Scientist: The starting design is a nanobody against limonene-1,2-epoxide hydrolase from Betaproteobacteria.

Target: MSTELNKQVAREFFRRFDAKDIAGALATMTDDATWWLAGRPEAIPTAGVKTKAQIARVFQAMMDQLKDGLRMEVTGAIAEGDQVALEVVSHGELHNGRTYRNQYHVLVTVRDGKISAVKEYLDTQHVVEVWFTPQT

Starting binder: QLQLVETGGGLVKPGGSLRLSCVVSGFTLIMLRMAWVRQAPGKELEWVSSIADILDITYYEDSVKGRFTISTDNAKNTLYLQMSSLKPEDTAVYYCARERGRPRIAEYWGQGTQVTVSS

Predicted starting complex, target first:
Amino acid sequence: MSTELNKQVAREFFRRFDAKDIAGALATMTDDATWWLAGRPEAIPTAGVKTKAQIARVFQAMMDQLKDGLRMEVTGAIAEGDQVALEVVSHGELHNGRTYRNQYHVLVTVRDGKISAVKEYLDTQHVVEVWFTPQT
Amino acid sequence: QLQLVETGGGLVKPGGSLRLSCVVSGFTLIMLRMAWVRQAPGKELEWVSSIADILDITYYEDSVKGRFTISTDNAKNTLYLQMSSLKPEDTAVYYCARERGRPRIAEYWGQGTQVTVSS
């Protein structure tokens, strides 16, 4: 596939996620897709390689805690071969009163018009503060 | 704000069953690694079981394998320990805890619930 088509595939995941269509976002991924989340498992239990089923559960757990989903905006993309590197920003308001606002570098591998692998790099300190630190 | 409340303990005869519950507030349970630990009178704390629910993985101490089952109900933000084939050696105060870092390192503890296995 062309690098431009690969960019479109990668962007479509985030467009659907932004629209709160999590099932549709997951459908852009192959059945055997993997999703790697940056972080130390000691502080971020969700860190590491996830199967498609596992990452789907992470997304649902996040969406359940958010008042009105997670806004996601792709602010840049470059592609080479079967890989797309995206710059992404996010914003969401949690039911517990916290604001989640993160910045990502996301490396996406595309196979046969679908996402087959993701490596997600982000502000892990913010992840810990918002999702894994108890309210005081 | 963080609260872990254990219930379901009691007196039971050897061979009996109990289900312990732990209602969690202040955290979303599915995102965490959770554990049951126990302390028999005069003994050190003993890790019993852990669950990393987001990964669909459970772990058990050898002496309870096949008799105890750890599970969650994420809609109720509740952790369970189903205990069957109970033995006098299982007599202890049972605590639910958030497990952090290395396995069996617990932080944030409930008040515990007493399980007594006796004739």

How does it sit?

Colleague: The complexes are computer models, so structures and binding outcomes alike are predicted rather than measured. Numbering runs sequentially along each chain, without an antibody scheme.

In the binder's CDR1 loop, Phe27 rests on target Pro134, Thr28 hydrogen-bonds to target Gln65, and Ile30, Met31 and Leu32 cover target Ala61 and Phe132. In CDR2, Asp53 forms a salt bridge with target Arg57, while Ile54 and Leu55 lie along target Lys50, Arg57 and Val58. In CDR3, Arg98 hydrogen-bonds to the backbone of target Phe132. Binder Gln1, Leu2 and Tyr108 also meet the target's C-terminal tail.

Scientist: Does the Phe27Glu, Thr28Ser and Met31Trp variant bind more tightly than the start?

Colleague: No, it is predicted to bind far less tightly. No reliable pose emerges, so any explanation is inference. Glutamate puts a charge where a ring meets target Pro134, and tryptophan may crowd target Ala61 and Phe132.

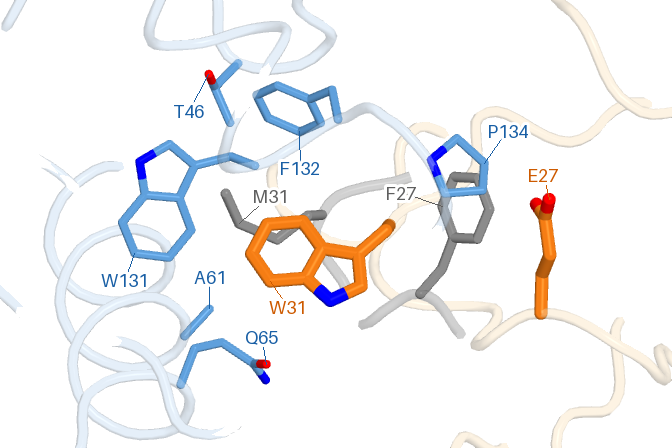
Met31Trp and Phe27Glu with target Ala61, Phe132 and Pro134, showing old side chains in gray, new ones in orange and target residues in blue. Here and below, any dashes link polar atoms that lie close in one sampled model; the text counts only contacts that most of the models share.

Scientist: Do Met31Leu, Arg33Leu and Ile54Val strengthen the binder's hold?

Colleague: No, predicted binding gets much weaker. Binder Met31 and Ile54 both touch the target in the starting design, while Arg33 has no steady partner. The variant cannot be placed with confidence, which leaves the cause open.

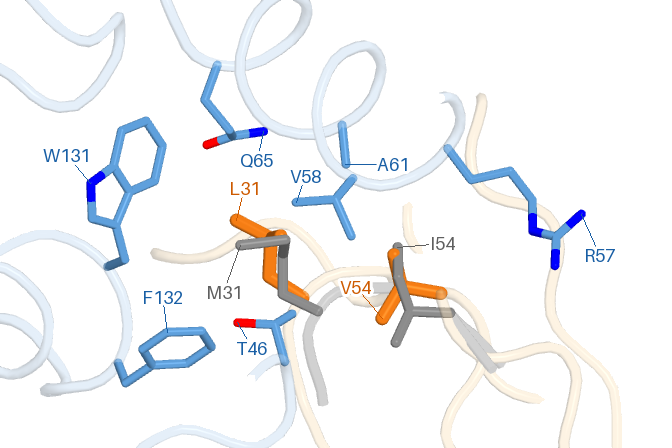
Ile54Val and Met31Leu with target Arg57, Val58, Ala61 and Phe132.

Scientist: Would Ile54Ala, Arg98Leu and Gly101Ser hurt how it sticks?

Colleague: Yes, they're predicted to hurt. Alanine offers target Arg57 and Val58 less surface, and leucine cannot make arginine's hydrogen bond, but the pose is too uncertain to blame either.

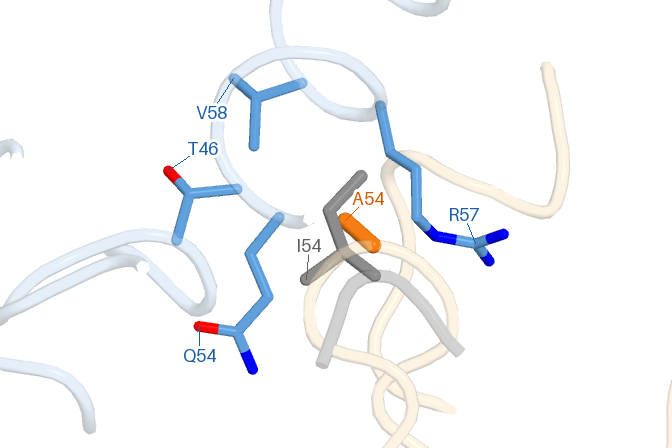
Ile54Ala with target Thr46, Gln54, Arg57 and Val58.

Scientist: What happens to affinity with Arg98Leu alone?

Colleague: Predicted affinity rises sharply, making this the current lead. The hydrogen bond to target Phe132 goes, and leucine only grazes target Pro134. Elsewhere, binder Leu2 gains a backbone hydrogen bond with target Gln135 and binder Phe27 reaches target Trp131, though some helix contacts go. Removing a long, charged side chain may let the tail settle better. The previous variant's other mutations apparently outweigh that benefit.

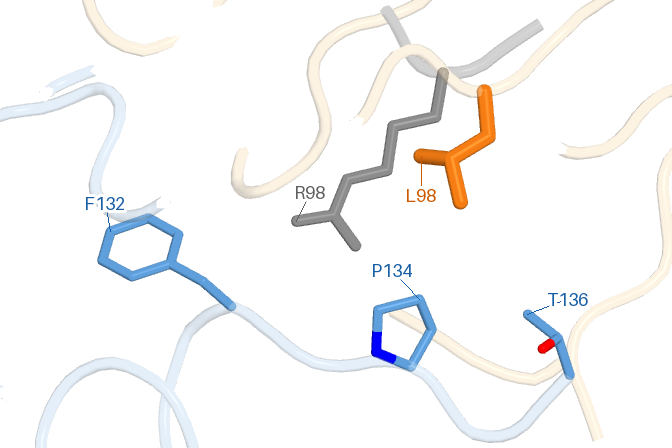
Arg98Leu with target Phe132, Pro134 and Thr136.

Scientist: Does adding Phe27Val, Met31Phe and Asp56Glu improve binding?

Colleague: No, modelled binding is far worse, with no dependable pose. In the current lead, binder Phe27 spans target Trp131 through Pro134, which valine probably cannot do. A rigid ring may also fit poorly where flexible Met31 meets target Gln65, Trp131 and Phe132.

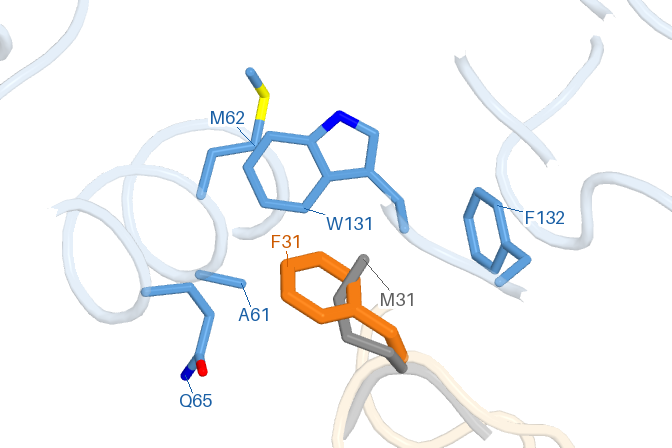
Met31Phe with target Gln65, Trp131 and Phe132.

Scientist: Does the Met31Leu, Ala52Leu and Gly101Pro variant bind more tightly than the current lead?

Colleague: Yes, it is predicted to bind more tightly, and all three carry forward. Binder Leu52 reaches target Pro45, where alanine has no steady contact. Binder Pro101 rests against target Glu42, replacing glycine's backbone hydrogen bond, and Leu31 keeps target Phe132 but loses target Gln65 and Trp131. The new nonpolar contact with Pro45 plausibly helps, though no mutation is isolated.

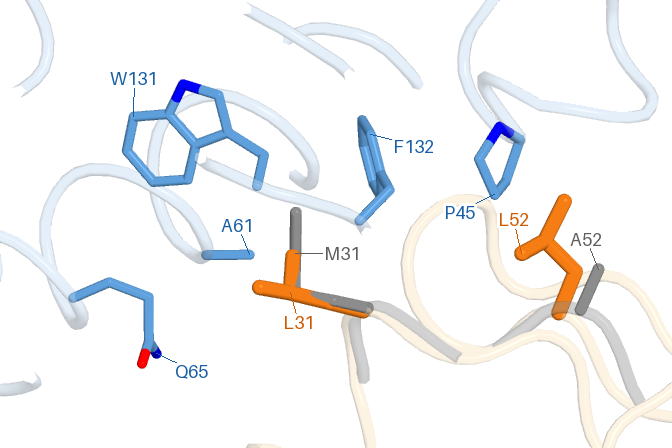
Met31Leu and Ala52Leu with target Pro45, Trp131 and Phe132.

Scientist: Do Leu52Trp, Leu55Ile and Arg102Lys strengthen the hold?

Colleague: No, computed binding gets weaker. Tryptophan loses target Pro45, perhaps because it is too bulky to sit there. Isoleucine keeps target Lys50 and adds target Thr46, while lysine, like the arginine it replaces, only brushes the target.

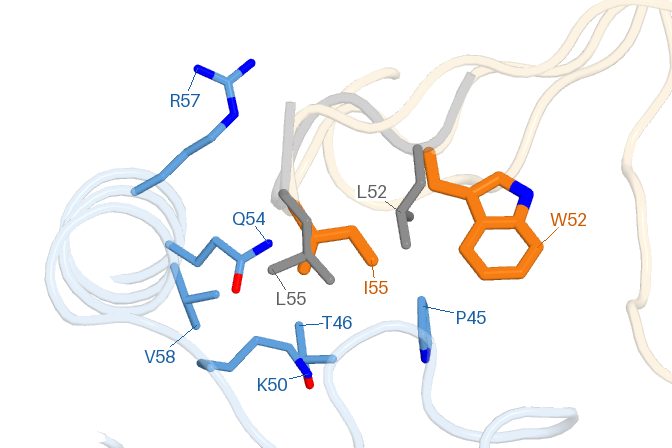
Leu55Ile and Leu52Trp with target Pro45, Thr46 and Lys50.

Scientist: Would Leu31Met, Asp53Trp and Leu55Ser hurt binding?

Colleague: Yes, they're expected to hurt badly. Tryptophan lies against target Arg57 without aspartate's salt bridge, and serine gives up most of leucine's contact with target Lys50. Methionine adds target Ala61 and Trp131, and binder Asp56 takes over the salt bridge, but these gains apparently fail to compensate.

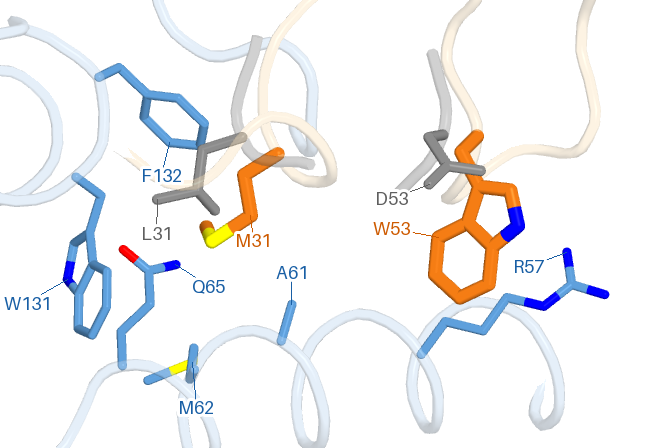
Leu31Met and Asp53Trp with target Arg57, Ala61, Trp131 and Phe132.

Scientist: What happens to affinity with Thr28Pro, Ile54Val and Arg100Ile?

Colleague: Predicted affinity rises, and this becomes the current lead. Proline keeps threonine's contact with target Gln65 and may stiffen CDR1. Valine stays on target Val58, trading target Thr46 and Ala61 for packing and a backbone hydrogen bond with target Arg57. Binder position 100 loses its contact with target Glu42. Meanwhile, binder Phe27, Leu31 and Leu32 gain target Trp131, Ala61 and Phe132 respectively, although some other tail contacts go. The credit belongs to the set.

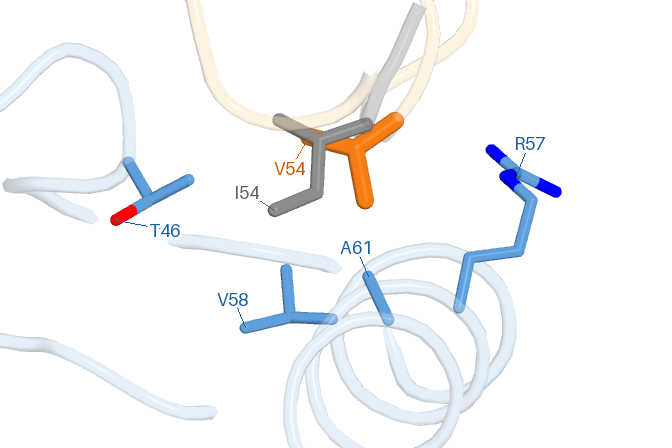
Ile54Val with target Thr46, Arg57, Val58 and Ala61.

Scientist: Do Asp56Glu, Leu98Arg and Pro103Thr improve binding?

Colleague: No, they make predicted binding worse. Glutamate gains a salt bridge with target Arg57, arginine swaps contact with target Pro134 for its old hydrogen bond, and threonine stays off the target. However, those newly gained CDR1 contacts disappear. Added polar bonds may not repay lost packing, which fits the earlier preference for leucine at binder position 98.

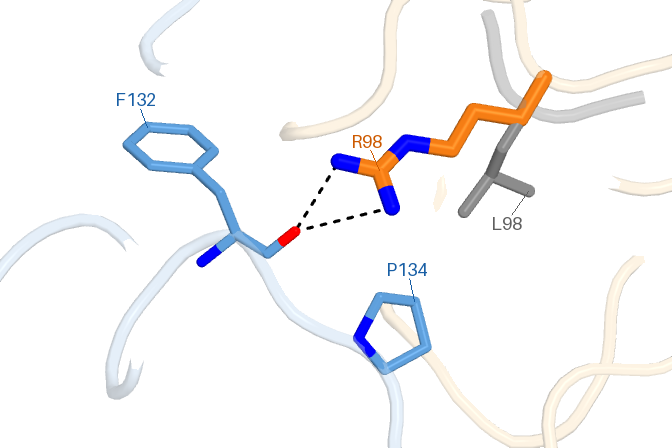
Leu98Arg with target Phe132 and Pro134.

Scientist: Does the Leu52Tyr variant bind more tightly than the current lead?

Colleague: No, far less tightly in the prediction. Tyrosine loses leucine's contact with target Pro45, and the same CDR1 contacts go too. Here a single mutation is responsible. Since tryptophan also loses Pro45, a large ring at this position probably fits poorly and shifts how the binder sits.

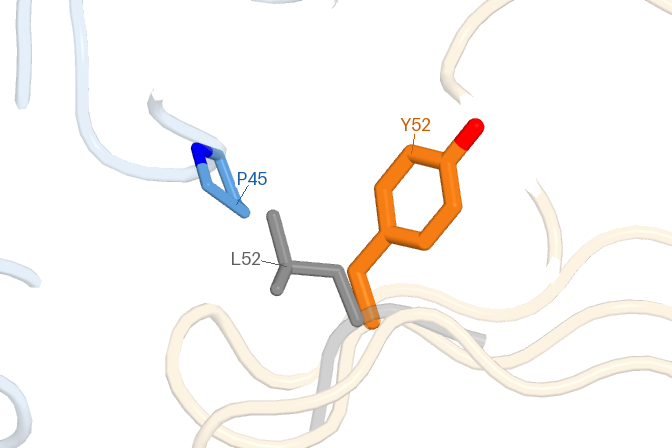
Leu52Tyr with target Pro45.

Scientist: Does Glu107Asp strengthen the hold?

Colleague: No, modelled binding stays roughly where it is, so the current lead keeps glutamate. That side chain has no steady partner, and aspartate, with the same charge, merely skims target Thr136.

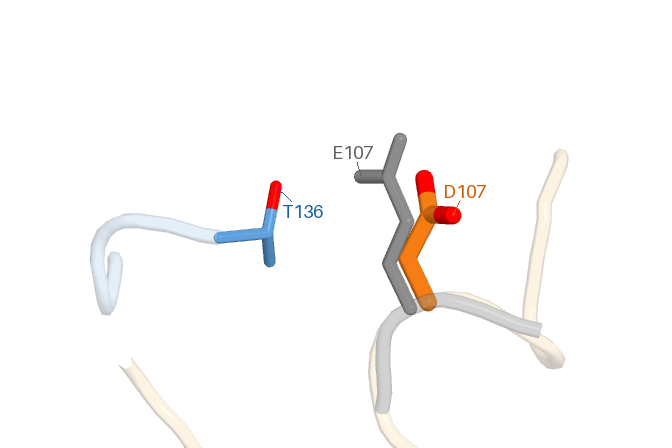
Glu107Asp with target Thr136.

Scientist: Would Leu32Ile, Leu55His and Tyr108Gln hurt how it sticks?

Colleague: Yes, they're predicted to hurt a great deal. Histidine leaves target Gln54 but hydrogen-bonds to target Lys50 and the backbone of target Ala47. Isoleucine loosens the contact with target Phe132, glutamine loses target Thr136, and binder Gln1 and Leu2 lose tail contacts, including the backbone bond. The weaker grip on the tail probably outweighs the new bonds.

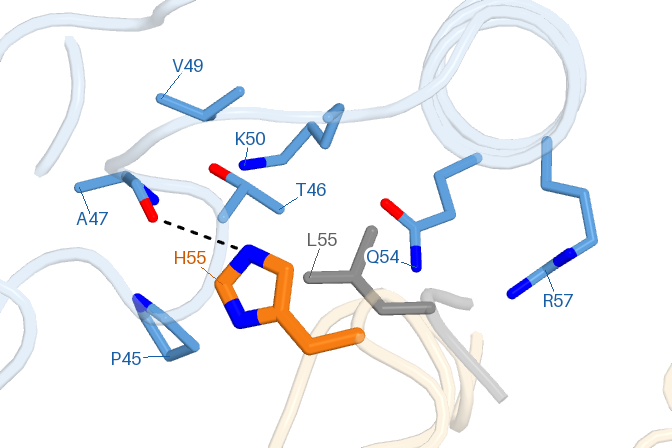
Leu55His with target Thr46, Ala47, Lys50 and Gln54.

Scientist: What happens to affinity with Leu52Ile, Leu98Val and Tyr108Leu?

Colleague: Computed affinity falls. Isoleucine hardly reaches target Pro45, valine loses target Pro134, and leucine loses target Thr136, while CDR1 sheds some packing too. All the replacements are hydrophobic, which suggests that reach and branching matter as well.

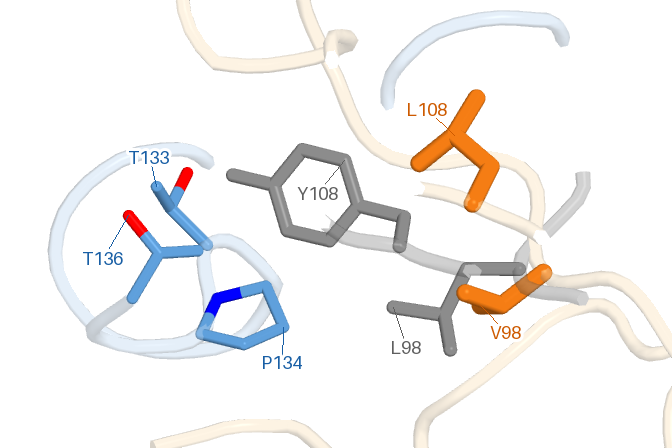
Tyr108Leu and Leu98Val with target Thr133, Pro134 and Thr136.

Scientist: Does Pro101Lys improve binding?

Colleague: No, it's predicted to be roughly neutral, so proline stays. Proline sits against target Glu42 and Ala43, whereas lysine only brushes them and forms no salt bridge. Gains elsewhere, including a hydrogen bond from binder Arg33 to the backbone of target Glu42, may offset that loss.

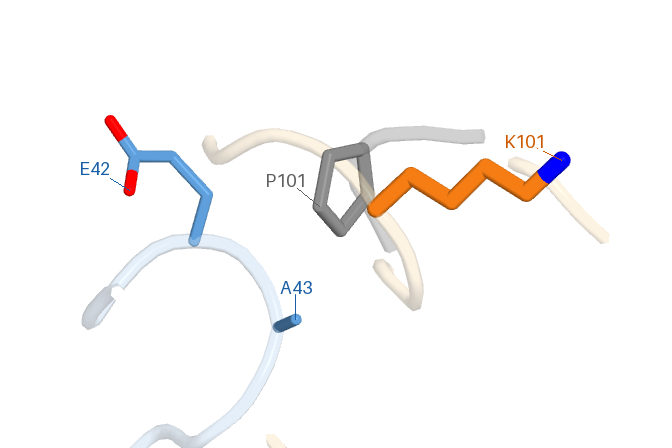
Pro101Lys with target Glu42 and Ala43.

Scientist: Which design comes out best overall?

Colleague: The one carrying Thr28Pro, Met31Leu, Ala52Leu, Ile54Val, Arg98Leu, Arg100Ile and Gly101Pro. It is predicted to bind far better than the start, with a confidently modelled interface.

Final binder: QLQLVETGGGLVKPGGSLRLSCVVSGFPLILLRMAWVRQAPGKELEWVSSILDVLDITYYEDSVKGRFTISTDNAKNTLYLQMSSLKPEDTAVYYCALEIPRPRIAEYWGQGTQVTVSS

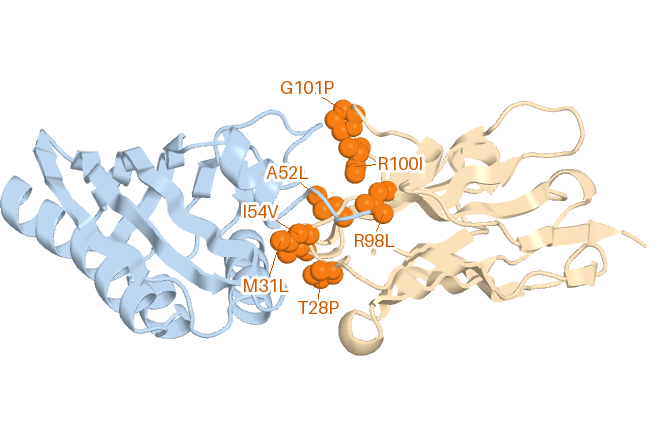
The whole final complex, with the target pale blue, the binder pale orange and side chains that differ from the start as orange spheres.

Scientist: What does this target want from a binder?

Colleague: The predictions favor well-fitted nonpolar side chains. The clearest cases, each backed by a single mutation, are binder Leu98 beside target Pro134 and binder Leu52 on target Pro45.

Evidence from combined mutations is less certain. It favors an aromatic Phe27 and aliphatic Leu31 and Leu32 in the binder against target Trp131 through Pro134, with binder Leu2 and Tyr108 holding the end of the tail. Along target Lys50 to Val58, it favors an acidic residue at binder position 53, a compact valine at 54 and leucine at 55.

In the binder, the predictions argue against arginine at 98, large rings at 52 and, more tentatively, rings at 31. They also discourage gaining a salt bridge or hydrogen bond at the expense of packing around the target's tail.